# Notebook: an antibody Fv on a putative conjugal transfer protein

The target was a putative conjugal transfer protein from Pseudomonadota, possibly one domain of it. The binder was an antibody Fv, with its heavy chain marked H: and its light chain L:. Residues without a prefix belonged to the target, and numbering ran sequentially along each chain. Every structure and every outcome here was computed, by modelling the complex and scoring its interface; nothing was measured.

Target sequence: MKSLSERIAERALRQAIGRNARNRAAFLLVRTEVQASINDGHSLMSIWEALVEEGHIRYSYPTFRRYANELTRKQEVVR

Starting design: VH: QVQLVQSGGEVKKPGASVKVSCKASGYTSTDYNISWVRQAPGQGLEWMGWIFFGDGFKNYEQKFQGRVTMTTDTSTGTAYMELRSLTSDDTAVYYCARETYDDDFPFVETSLDVWGQGTTVTVSS VL: DIQLTQSPDSLAVSLGERATINCKSSQSLLYSLIGIDKLAWYQQKPGQPPKLLIYWASNRASGVPDRFSGSGSGTDFTLTISSLQAEDVAVYYCQQTVTSSETFGGGTKVDIK

Predicted complex (target, then binder):
């Protein structure tokens, strides 16, 4: 069974109204892929460029960076 | 009712610029984008780009990068498309159109559900 | 870049008969995150802007008659007019929106035989 947090996110995706809510819902749809890409060492800029080109999101890099900082965990780099 | 009303037709000389307006009414324009699509005489539809009202986030077709500027005025609900350095190949009807969303997945664009009436731009020497 | 190839370029169909229009994409139009194909169909009559008929390959837009249906998936799509009416004489275009750089097919002209 999906967690309560996951079920809340899925409900928000289905009820997205207005541009800001839709932008956040679009990020939530790809959050796992964003997290995986961060873990693979890709920059947030590169991830954003690919997601825009592939039609997953339609908003600016600063907006994406804010969502990424809020909704994903960065890998700790030992160097 | 949802409506897009475009500015009137224009005749231009090569090397000039044209700026077409598209006034949105009957809906909250800041929640949607506007796509610009053109059609040369006897030809098919050619997508030029889209722009969102409010924040102005936009995407241009590569062919038009450097020659096109799309802008919005949220206070009037009007979108603009300016095409510079015109040639006879730019003679076309220029449409604005709104992308919409599905009731079940309201965060994924469907397609262009409302179109303006078109603006004929003629470029002749 | 995604290319859309429509076939045929034109066709003539007797009133009341079936018209079939094909659209082939150079790449899959499947948006796998929600399981839909981002392919639309438009009708354009002379002197008019295009009118949306079908979105996401098979969803009929509001107000579009039941005789229009869309089918297909991935790279191969079909618009079917089950019983051609006189008012259906038009050019039909497919469009992909799976990427941010949207693309139209070249069009298919439908006439009465």
């Amino acid at each position: 069974m999906k967690s309560l947090s996951e079920r809340i996110a899925e409900r928000a995706l289905r009820q997205a109204i207005g541009r800001n809510a839709r932008n956040r819902a679009a990020f939530l749809l790809v959050r796992t892929e964003v997290q995986a890409s961060i873990n693979d060492g890709h920059s947030l800029m590169s991830i954003w460029e690919a997601l825009v080109e592939e039609g997953h999101i339609r908003y600016s890099y600063p907006t994406f960076r804010r969502y990424a900082n809020e909704l994903t965990r960065k890998q700790e780099v030992v160097r | 009712q949802v409506q897009l009303v475009q500015s009137g037709g224009e005749v231009k000389k090569p090397g000039a610029s044209v700026k077409v307006s598209c006034k949105a009414s009957g809906y909250t324009s800041t929640d949607y984008n506007i796509s610009w699509v053109r059609q040369a005489p006897g030809q098919g539809l050619e997508w030029m780009g889209w722009i969102f009202f409010g924040d102005g986030f936009k995407n241009y077709e590569q062919k038009f990068q450097g020659r096109v500027t799309m802008t919005t005025d949220t206070s009037t609900g009007t979108a603009y498309m300016e095409l510079r350095s015109l040639t006879s190949d730019d003679t076309a009807v220029y449409y604005c159109a709104r992308e919409t969303y599905d009731d079940d997945f309201p965060f994924v664009e469907t397609s262009l559900d409302v179109w303006g009436q078109g603006t004929t731009v003629t470029v002749s020497s | 870049d995604i290319q859309l190839t429509q076939s045929p370029d034109s066709l003539a169909v007797s009133l009341g008969e079936r018209a079939t229009i094909n659209c082939k994409s150079s790449q899959s139009l499947l948006y796998s995150l929600i399981g839909i194909d981002k392919l639309a169909w438009y009708q354009q009559k002379p002197g008019q802007p295009p009118k949306l008929l079908i979105y996401w390959a098979s969803n009929r837009a509001s107000g579009v008659p039941d005789r229009f249906s869309g089918s297909g998936s991935g790279t191969d799509f079909t618009l079917t007019i089950s019983s051609l009416q006189a008012e259906d004489v038009a050019v039909y275009y497919c469009q992909q929106t799976v990427t941010s750089s949207e693309t139209f097919g070249g069009g298919t002209k439908v006439d009465i035989k």

The starting design sat across target helices and the loop from Gly55 to Ser60. Much of the surface it met was basic. H:Asp55 formed a salt bridge with Arg19, while H:Glu99, H:Glu109 and L:Glu102 all paired with Arg58. H:Asp31 bonded to the backbone of Arg19 and, through its own backbone, to Arg22.

Aromatic and greasy side chains filled the space between. H:Phe57 lay against Trp48, Val52, Arg58, Tyr59 and Ser60, and H:Phe107 reached Leu13, Arg22, Ala25 and Leu29. On the light chain, L:Tyr31, L:Leu33 and L:Ile34 gathered around Leu29, the first two also meeting His56. L:Ser100 hydrogen-bonded along the backbone at Val52 and Glu53.

## H:N33F with H:F52D

The first round paired two heavy-chain changes, H:N33F in CDR-H1 and H:F52D in CDR-H2. Together they scored clearly above the starting design and became the running best. H:Asn33 had made only slight contact with Arg58, whereas H:Phe33 packed against it. H:Phe52 had rested on Arg19 and Arg58; H:Asp52 formed a salt bridge with Arg19 instead, and H:Asp55 now packed there too. An aromatic ring on one arginine and an acid on the other probably suited this basic surface, though the round could not divide the credit.

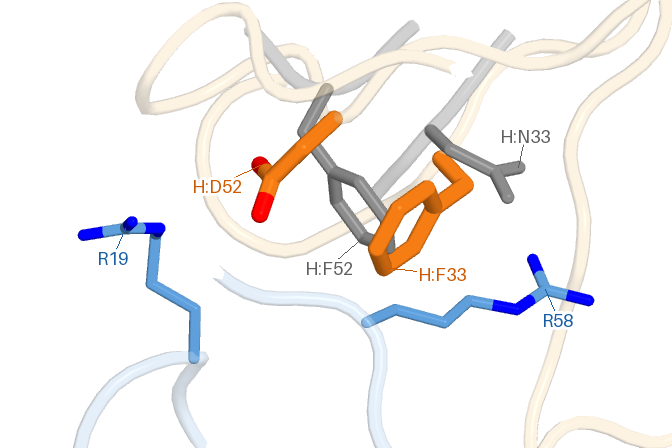
H:N33F and H:F52D near target Arg19 and Arg58, with the old side chains gray, the new ones orange and the target's residues blue. Here and below, any dashes link polar atoms that lie close in one sampled model; a bond that most other predictions lack is treated as absent in the text.

## L:E102F

This round made one change in CDR-L3, L:E102F. It scored clearly above the running best and was carried forward. L:Glu102 had held a salt bridge with Arg58; L:Phe102 made only faint contact with that residue, and L:Tyr31 stopped packing on Leu29. The listed contacts therefore did not explain the gain. One possibility is that a third acid on Arg58 was dispensable, since H:Glu99 and H:Glu109 still paired with it.

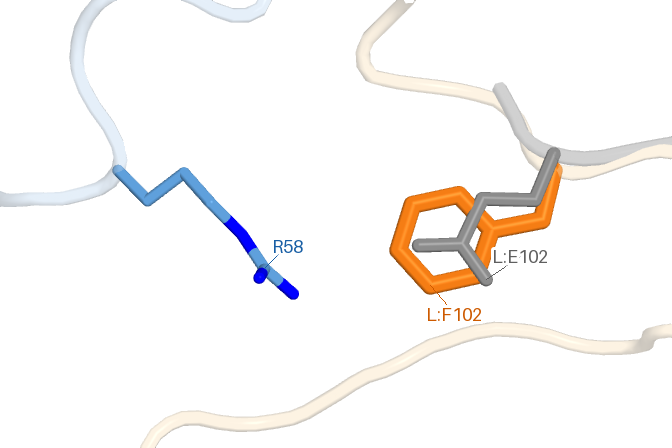
Close-up of L:E102F, with target Arg58 drawn.

## H:F105L with L:D37N

H:F105L, in CDR-H3, came together with L:D37N, in CDR-L1. The pair scored level with the running best, which stayed as it was. Neither position had a steady target contact before or after. Elsewhere, H:Pro106 gained packing on Ala16 and L:Tyr31 returned to Leu29. With both changed side chains away from steady contact, a small effect was perhaps unsurprising.

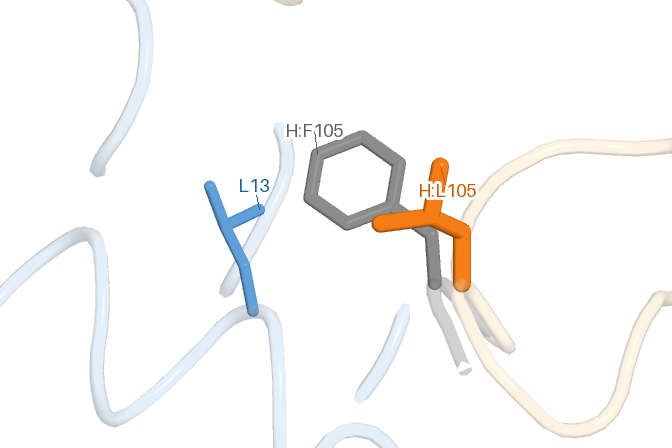
Close-up of H:F105L, with target Leu13 drawn.

## H:F105L with L:S32R

H:F105L appeared again, now beside L:S32R in CDR-L1. Scores were once more level with the running best, and neither change was kept. H:Leu105 and L:Arg32 both lacked steady target contacts, as had the phenylalanine and serine they replaced. Even a new positive charge at L:32 made no visible difference, presumably because it did not engage the target.

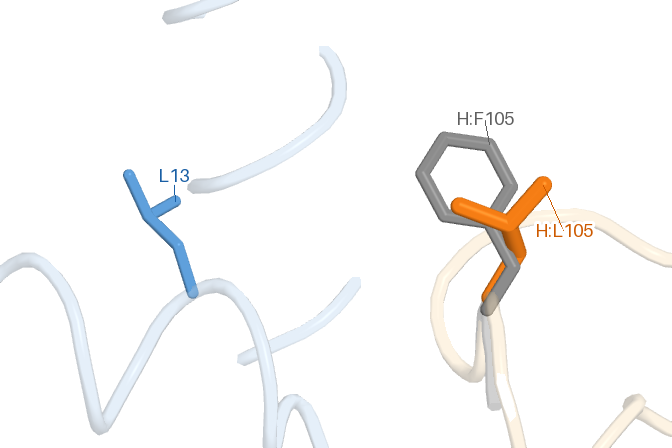
Close-up of H:F105L from the round with L:S32R, with target Leu13 drawn.

## H:F105L

Here H:F105L stood alone. It too scored level with the running best, which did not change. The leucine made no steady contact, just like the phenylalanine, although nearby H:Pro106 again packed on Ala16. The isolated change suggested that a large aromatic side chain was not needed at H:105.

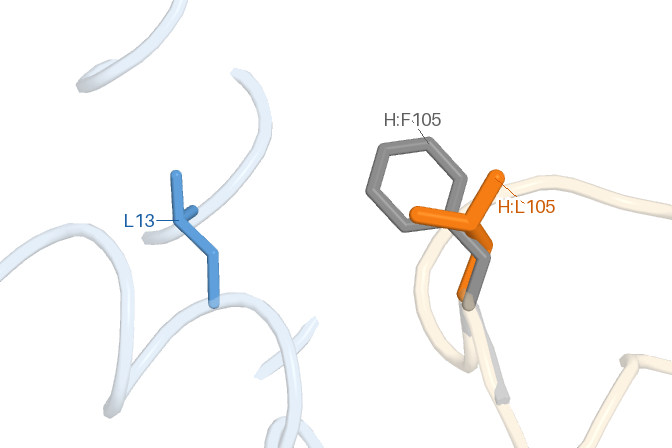
Close-up of H:F105L on its own, with target Leu13 drawn.

## H:D52E with L:L33Q

This round joined H:D52E in CDR-H2 to L:L33Q in CDR-L1. The result fell clearly below the running best, so both were dropped. H:Asp52 had paired with Arg19; the longer H:Glu52 only grazed Arg19 and Arg58. L:Leu33 had packed on Leu29 and His56, while L:Gln33 touched Leu29 and Val30. H:Asp31 picked up contacts with Arg19 and Arg22, without rescuing the score. A polar side chain beside Leu29 may have been a poor match, but the two changes were not separated.

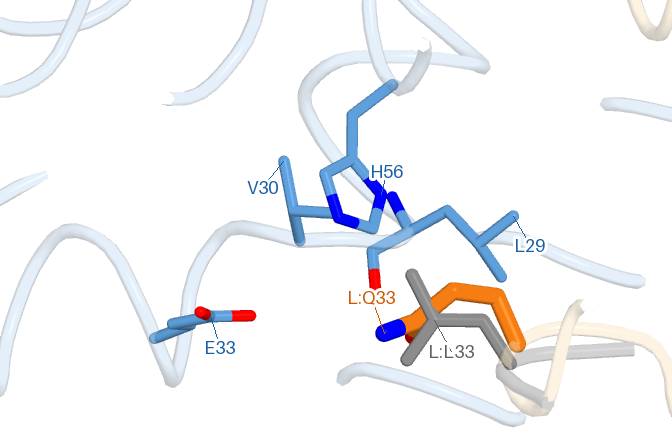
Close-up of L:L33Q, with target Leu29, Val30, Glu33 and His56 drawn.

## L:L33R with L:S100Y

Two light-chain changes came next, L:L33R and L:S100Y. They scored clearly below the running best and were not kept. L:Arg33 gained a salt bridge with the target's Glu33 and still met His56, but lost Leu29. L:Ser100 had bonded to the backbone of Glu53 through both its side chain and its own backbone; L:Tyr100 bonded to the backbone of Gly55 instead and spread over Gly55, His56, Ile57 and Arg58. The much larger tyrosine may have disturbed the close fit at Glu53, and new contacts did not make up for whatever was lost.

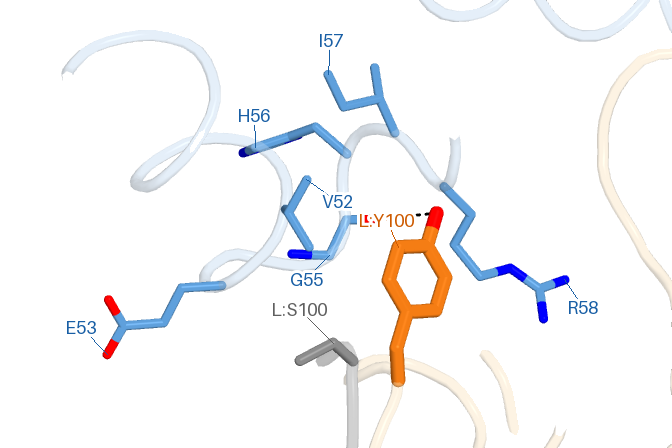
Close-up of L:S100Y, with target Val52, Glu53, Gly55, His56, Ile57 and Arg58 drawn.

## H:F33A with H:F57E

The changes this time were H:F33A in CDR-H1 and H:F57E in CDR-H2. Scores dropped far below the running best, and both were discarded. In the running best, H:Phe33 packed on Arg58, and H:Phe57 covered Trp48, Val52, Arg58, Tyr59 and Ser60. The altered complex could not be placed with confidence, so it offered no new contacts to read. Losing two aromatic side chains at once was the likely trouble, with no way to tell which mattered more.

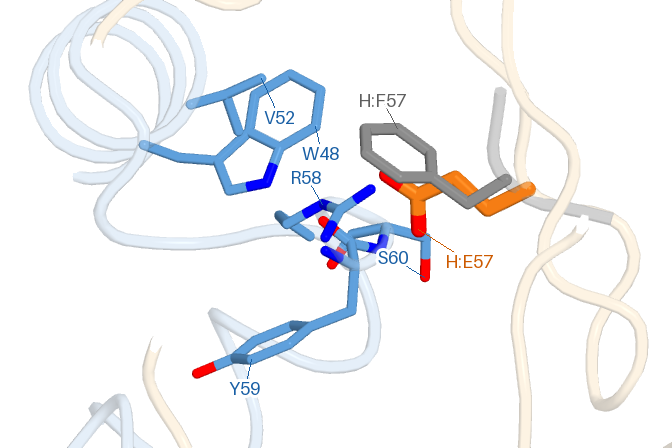
Close-up of H:F57E, laid onto the earlier design's pose, with target Trp48, Val52, Arg58, Tyr59 and Ser60 drawn.

## H:F57W

A single change, H:F57W, kept an aromatic ring at this position. Even so, it scored far below the running best and was not carried forward. H:Trp57 touched the same five residues as H:Phe57. Around it, however, L:Ser100 lost its hydrogen bonds to Glu53 and L:Ile34 came off Leu29, while other side chains gained contacts with Arg19, Gly55 and Arg58. Tryptophan's extra bulk may have been too much for a site that phenylalanine filled.

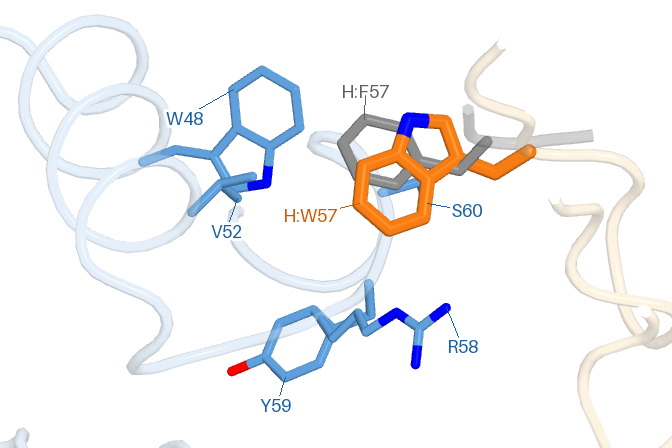
Close-up of H:F57W, with target Trp48, Val52, Arg58, Tyr59 and Ser60 drawn.

## H:D31R with H:F33M

Both changes in this round lay in CDR-H1: H:D31R and H:F33M. Together they scored far below the running best, which stood. H:Arg31 kept the backbone hydrogen bond to Arg22 and added a side-chain bond to the backbone of Ile17. H:Met33 still packed on Arg58, as H:Phe33 had. The contact list thus looked healthy despite the poor score. A likely cost was placing a positive charge near Arg19 and Arg22, where an acid had been.

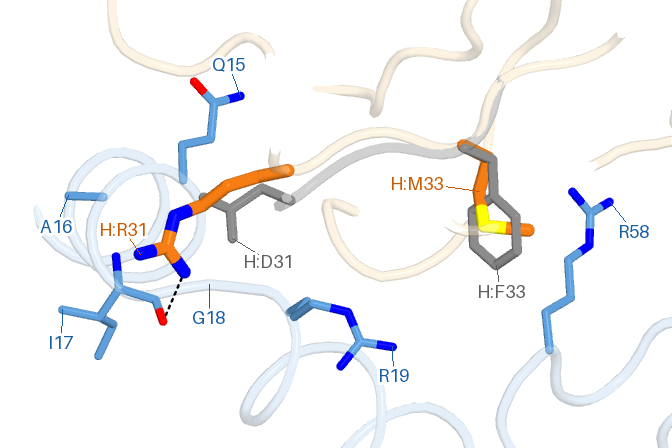
H:D31R and H:F33M, with the old binder laid onto the new pose and target Gln15, Ala16, Ile17, Gly18, Arg19 and Arg58 drawn.

## H:Y101Q with L:Y31L

H:Y101Q in CDR-H3 was combined with L:Y31L in CDR-L1. This scored clearly below the running best, and neither was kept. H:Tyr101 had packed on and hydrogen-bonded to Arg22, and L:Tyr31 had done the same with His56; their replacements held no steady contact. H:Glu109 also lost its salt bridge with Arg58. H:Phe33 and H:Asp52 gained contacts with Arg22, but these did not restore the score. Removing two tyrosines that offered both a ring and a polar group probably hurt, though their shares were unclear.

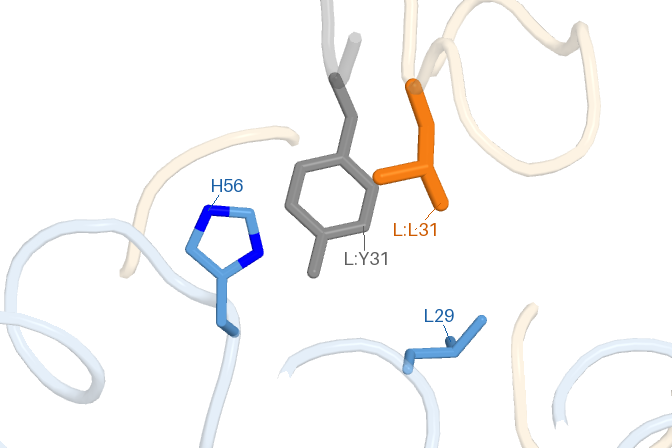
Close-up of L:Y31L, with target Leu29 and His56 drawn.

## L:Y31S

L:Y31S was made alone. Its score was level with the running best, which remained in place. L:Tyr31's packing and hydrogen bond with His56 both disappeared, and L:Ser31 found no steady partner. That contact therefore seemed dispensable in the model. It also hinted that H:Y101Q had weighed more in the previous round, although leucine and serine are not equivalent tests.

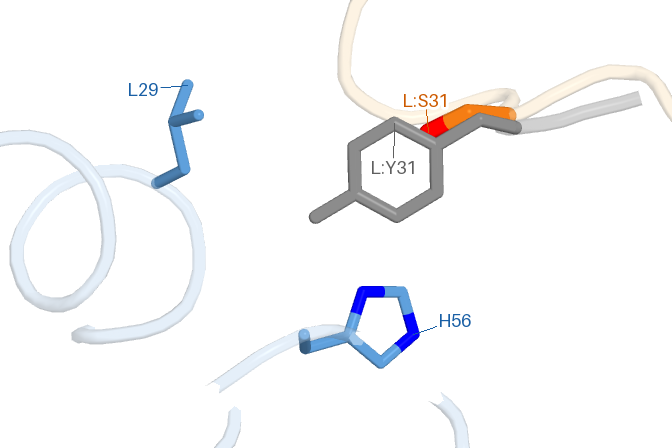
Close-up of L:Y31S, with target Leu29 and His56 drawn.

## H:F33E with H:D103L

This round set H:F33E in CDR-H1 alongside H:D103L in CDR-H3. The score landed far below the running best, and both changes were dropped. H:Glu33 scarcely met Arg58, where H:Phe33 had packed; position H:103 had no steady contact either way. H:Tyr101 lost its hydrogen bond to Arg22, while H:Asp55 gained bonds to Ser60. An opposite charge alone evidently did not replace the ring's contact with Arg58, although H:D103L may have contributed.

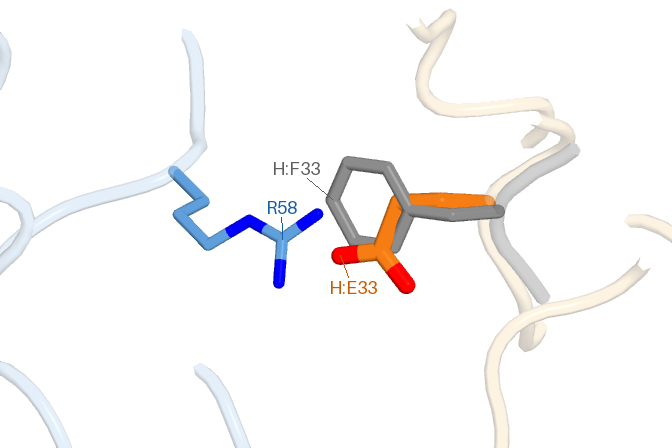
Close-up of H:F33E, with target Arg58 drawn.

## H:D31Y with L:T99S

H:D31Y was tested with a small trim in CDR-L3, L:T99S. The pair scored far below the running best and went no further. H:Tyr31 packed on Gly18 and Arg19 and kept the backbone hydrogen bond to Arg22. But H:Asp52 switched its salt bridge from Arg19 to Arg22, and L:Ser100 lost its backbone pairing with Glu53. L:Ser99, like the threonine before it, made only light contact. Losing a negative charge beside two arginines was a plausible cause, not an isolated one.

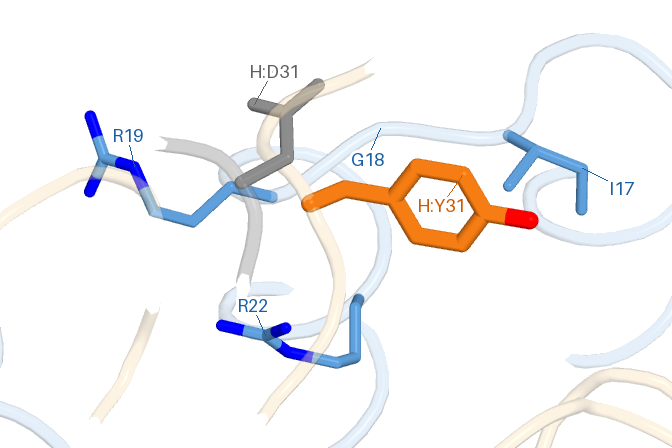
Close-up of H:D31Y, with target Ile17, Gly18, Arg19 and Arg22 drawn.

## H:D52F with H:E99D

In this round H:D52F restored the original phenylalanine in CDR-H2, and H:E99D shortened an acid in CDR-H3. Scores were level with the running best, which was retained. H:Phe52 packed on Arg19 in place of the salt bridge, while H:Asp99 lost the contact with Arg58 that H:Glu99 had made. H:Asp31 exchanged its backbone hydrogen bond to Arg22 for a salt bridge. Phenylalanine's packing on Arg19 may have stood in for the lost charge pairing, unless the two changes offset each other.

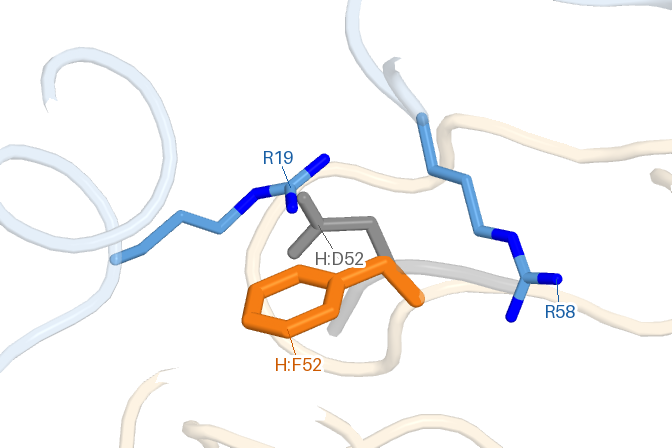
Close-up of H:D52F, with target Arg19 and Arg58 drawn.

## H:F33R with H:D55W

H:F33R in CDR-H1 and H:D55W in CDR-H2 were changed together. They scored far below the running best and were rejected. H:Phe33 had packed on Arg58, and H:Asp55 had both packed on and formed a salt bridge with Arg19. No reliable placement emerged for the new pair, so its contacts could not be judged. Arginine would bring like charge towards Arg58, and tryptophan would give up the acid facing Arg19; either could have weakened the predicted binding.

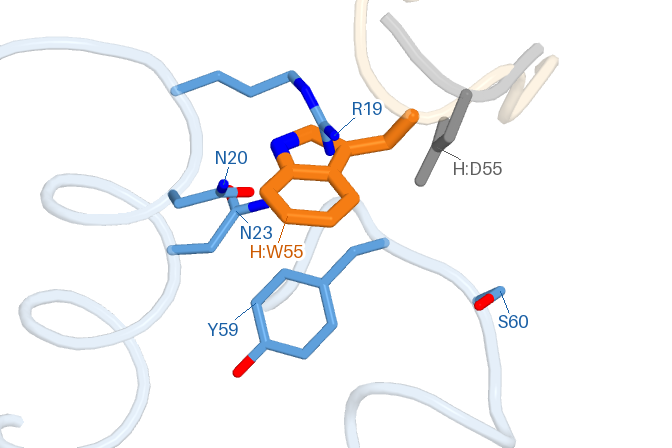
Close-up of H:D55W, laid onto the earlier design's pose, with target Arg19, Asn20, Asn23, Tyr59 and Ser60 drawn.

## The final design

The overall best was the starting design carrying H:N33F, H:F52D and L:E102F. It scored far above the start, and its modelled interface carried moderate confidence.

Final design: VH: QVQLVQSGGEVKKPGASVKVSCKASGYTSTDYFISWVRQAPGQGLEWMGWIDFGDGFKNYEQKFQGRVTMTTDTSTGTAYMELRSLTSDDTAVYYCARETYDDDFPFVETSLDVWGQGTTVTVSS VL: DIQLTQSPDSLAVSLGERATINCKSSQSLLYSLIGIDKLAWYQQKPGQPPKLLIYWASNRASGVPDRFSGSGSGTDFTLTISSLQAEDVAVYYCQQTVTSSFTFGGGTKVDIK

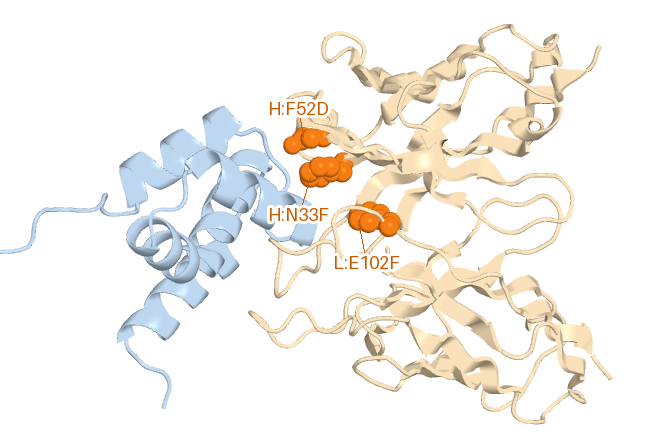
The whole final complex, with the target pale blue, the binder pale orange and the side chains that differ from the start shown as orange spheres.

## What this target wanted from a binder

The predictions favored a binder that met a basic surface with well-placed acids and snug aromatic rings. H:57 gave the clearest lesson: phenylalanine suited it, and tryptophan alone scored far below. Glutamate there also failed, but alongside another change. At H:33, phenylalanine against Arg58 was favored; alanine, methionine, glutamate and arginine all accompanied far lower scores, always with a second change present.

Acids were favored at H:31 and H:55, near Arg19 and Arg22, and positive charge there looked unwise, again from paired changes. H:52 was more forgiving: aspartate and phenylalanine both appeared in well-scoring designs, while glutamate appeared in a weaker one. Nor was every acid on Arg58 needed, since L:E102F alone raised the score.

On the light chain, a greasy side chain at L:33 and a small one at L:100 looked safest, though neither was tested alone. Tyrosine at H:101 seemed worth keeping for Arg22, whereas L:31 and H:105 tolerated single changes. H:Trp50, H:Phe107, H:Glu109 and L:Ile34 were never altered, so their importance rested on modelled contacts only. Above all, a fuller contact list did not guarantee a better score: new contacts were worth little when they came with lost charge pairing, excess bulk or a disturbed fit nearby.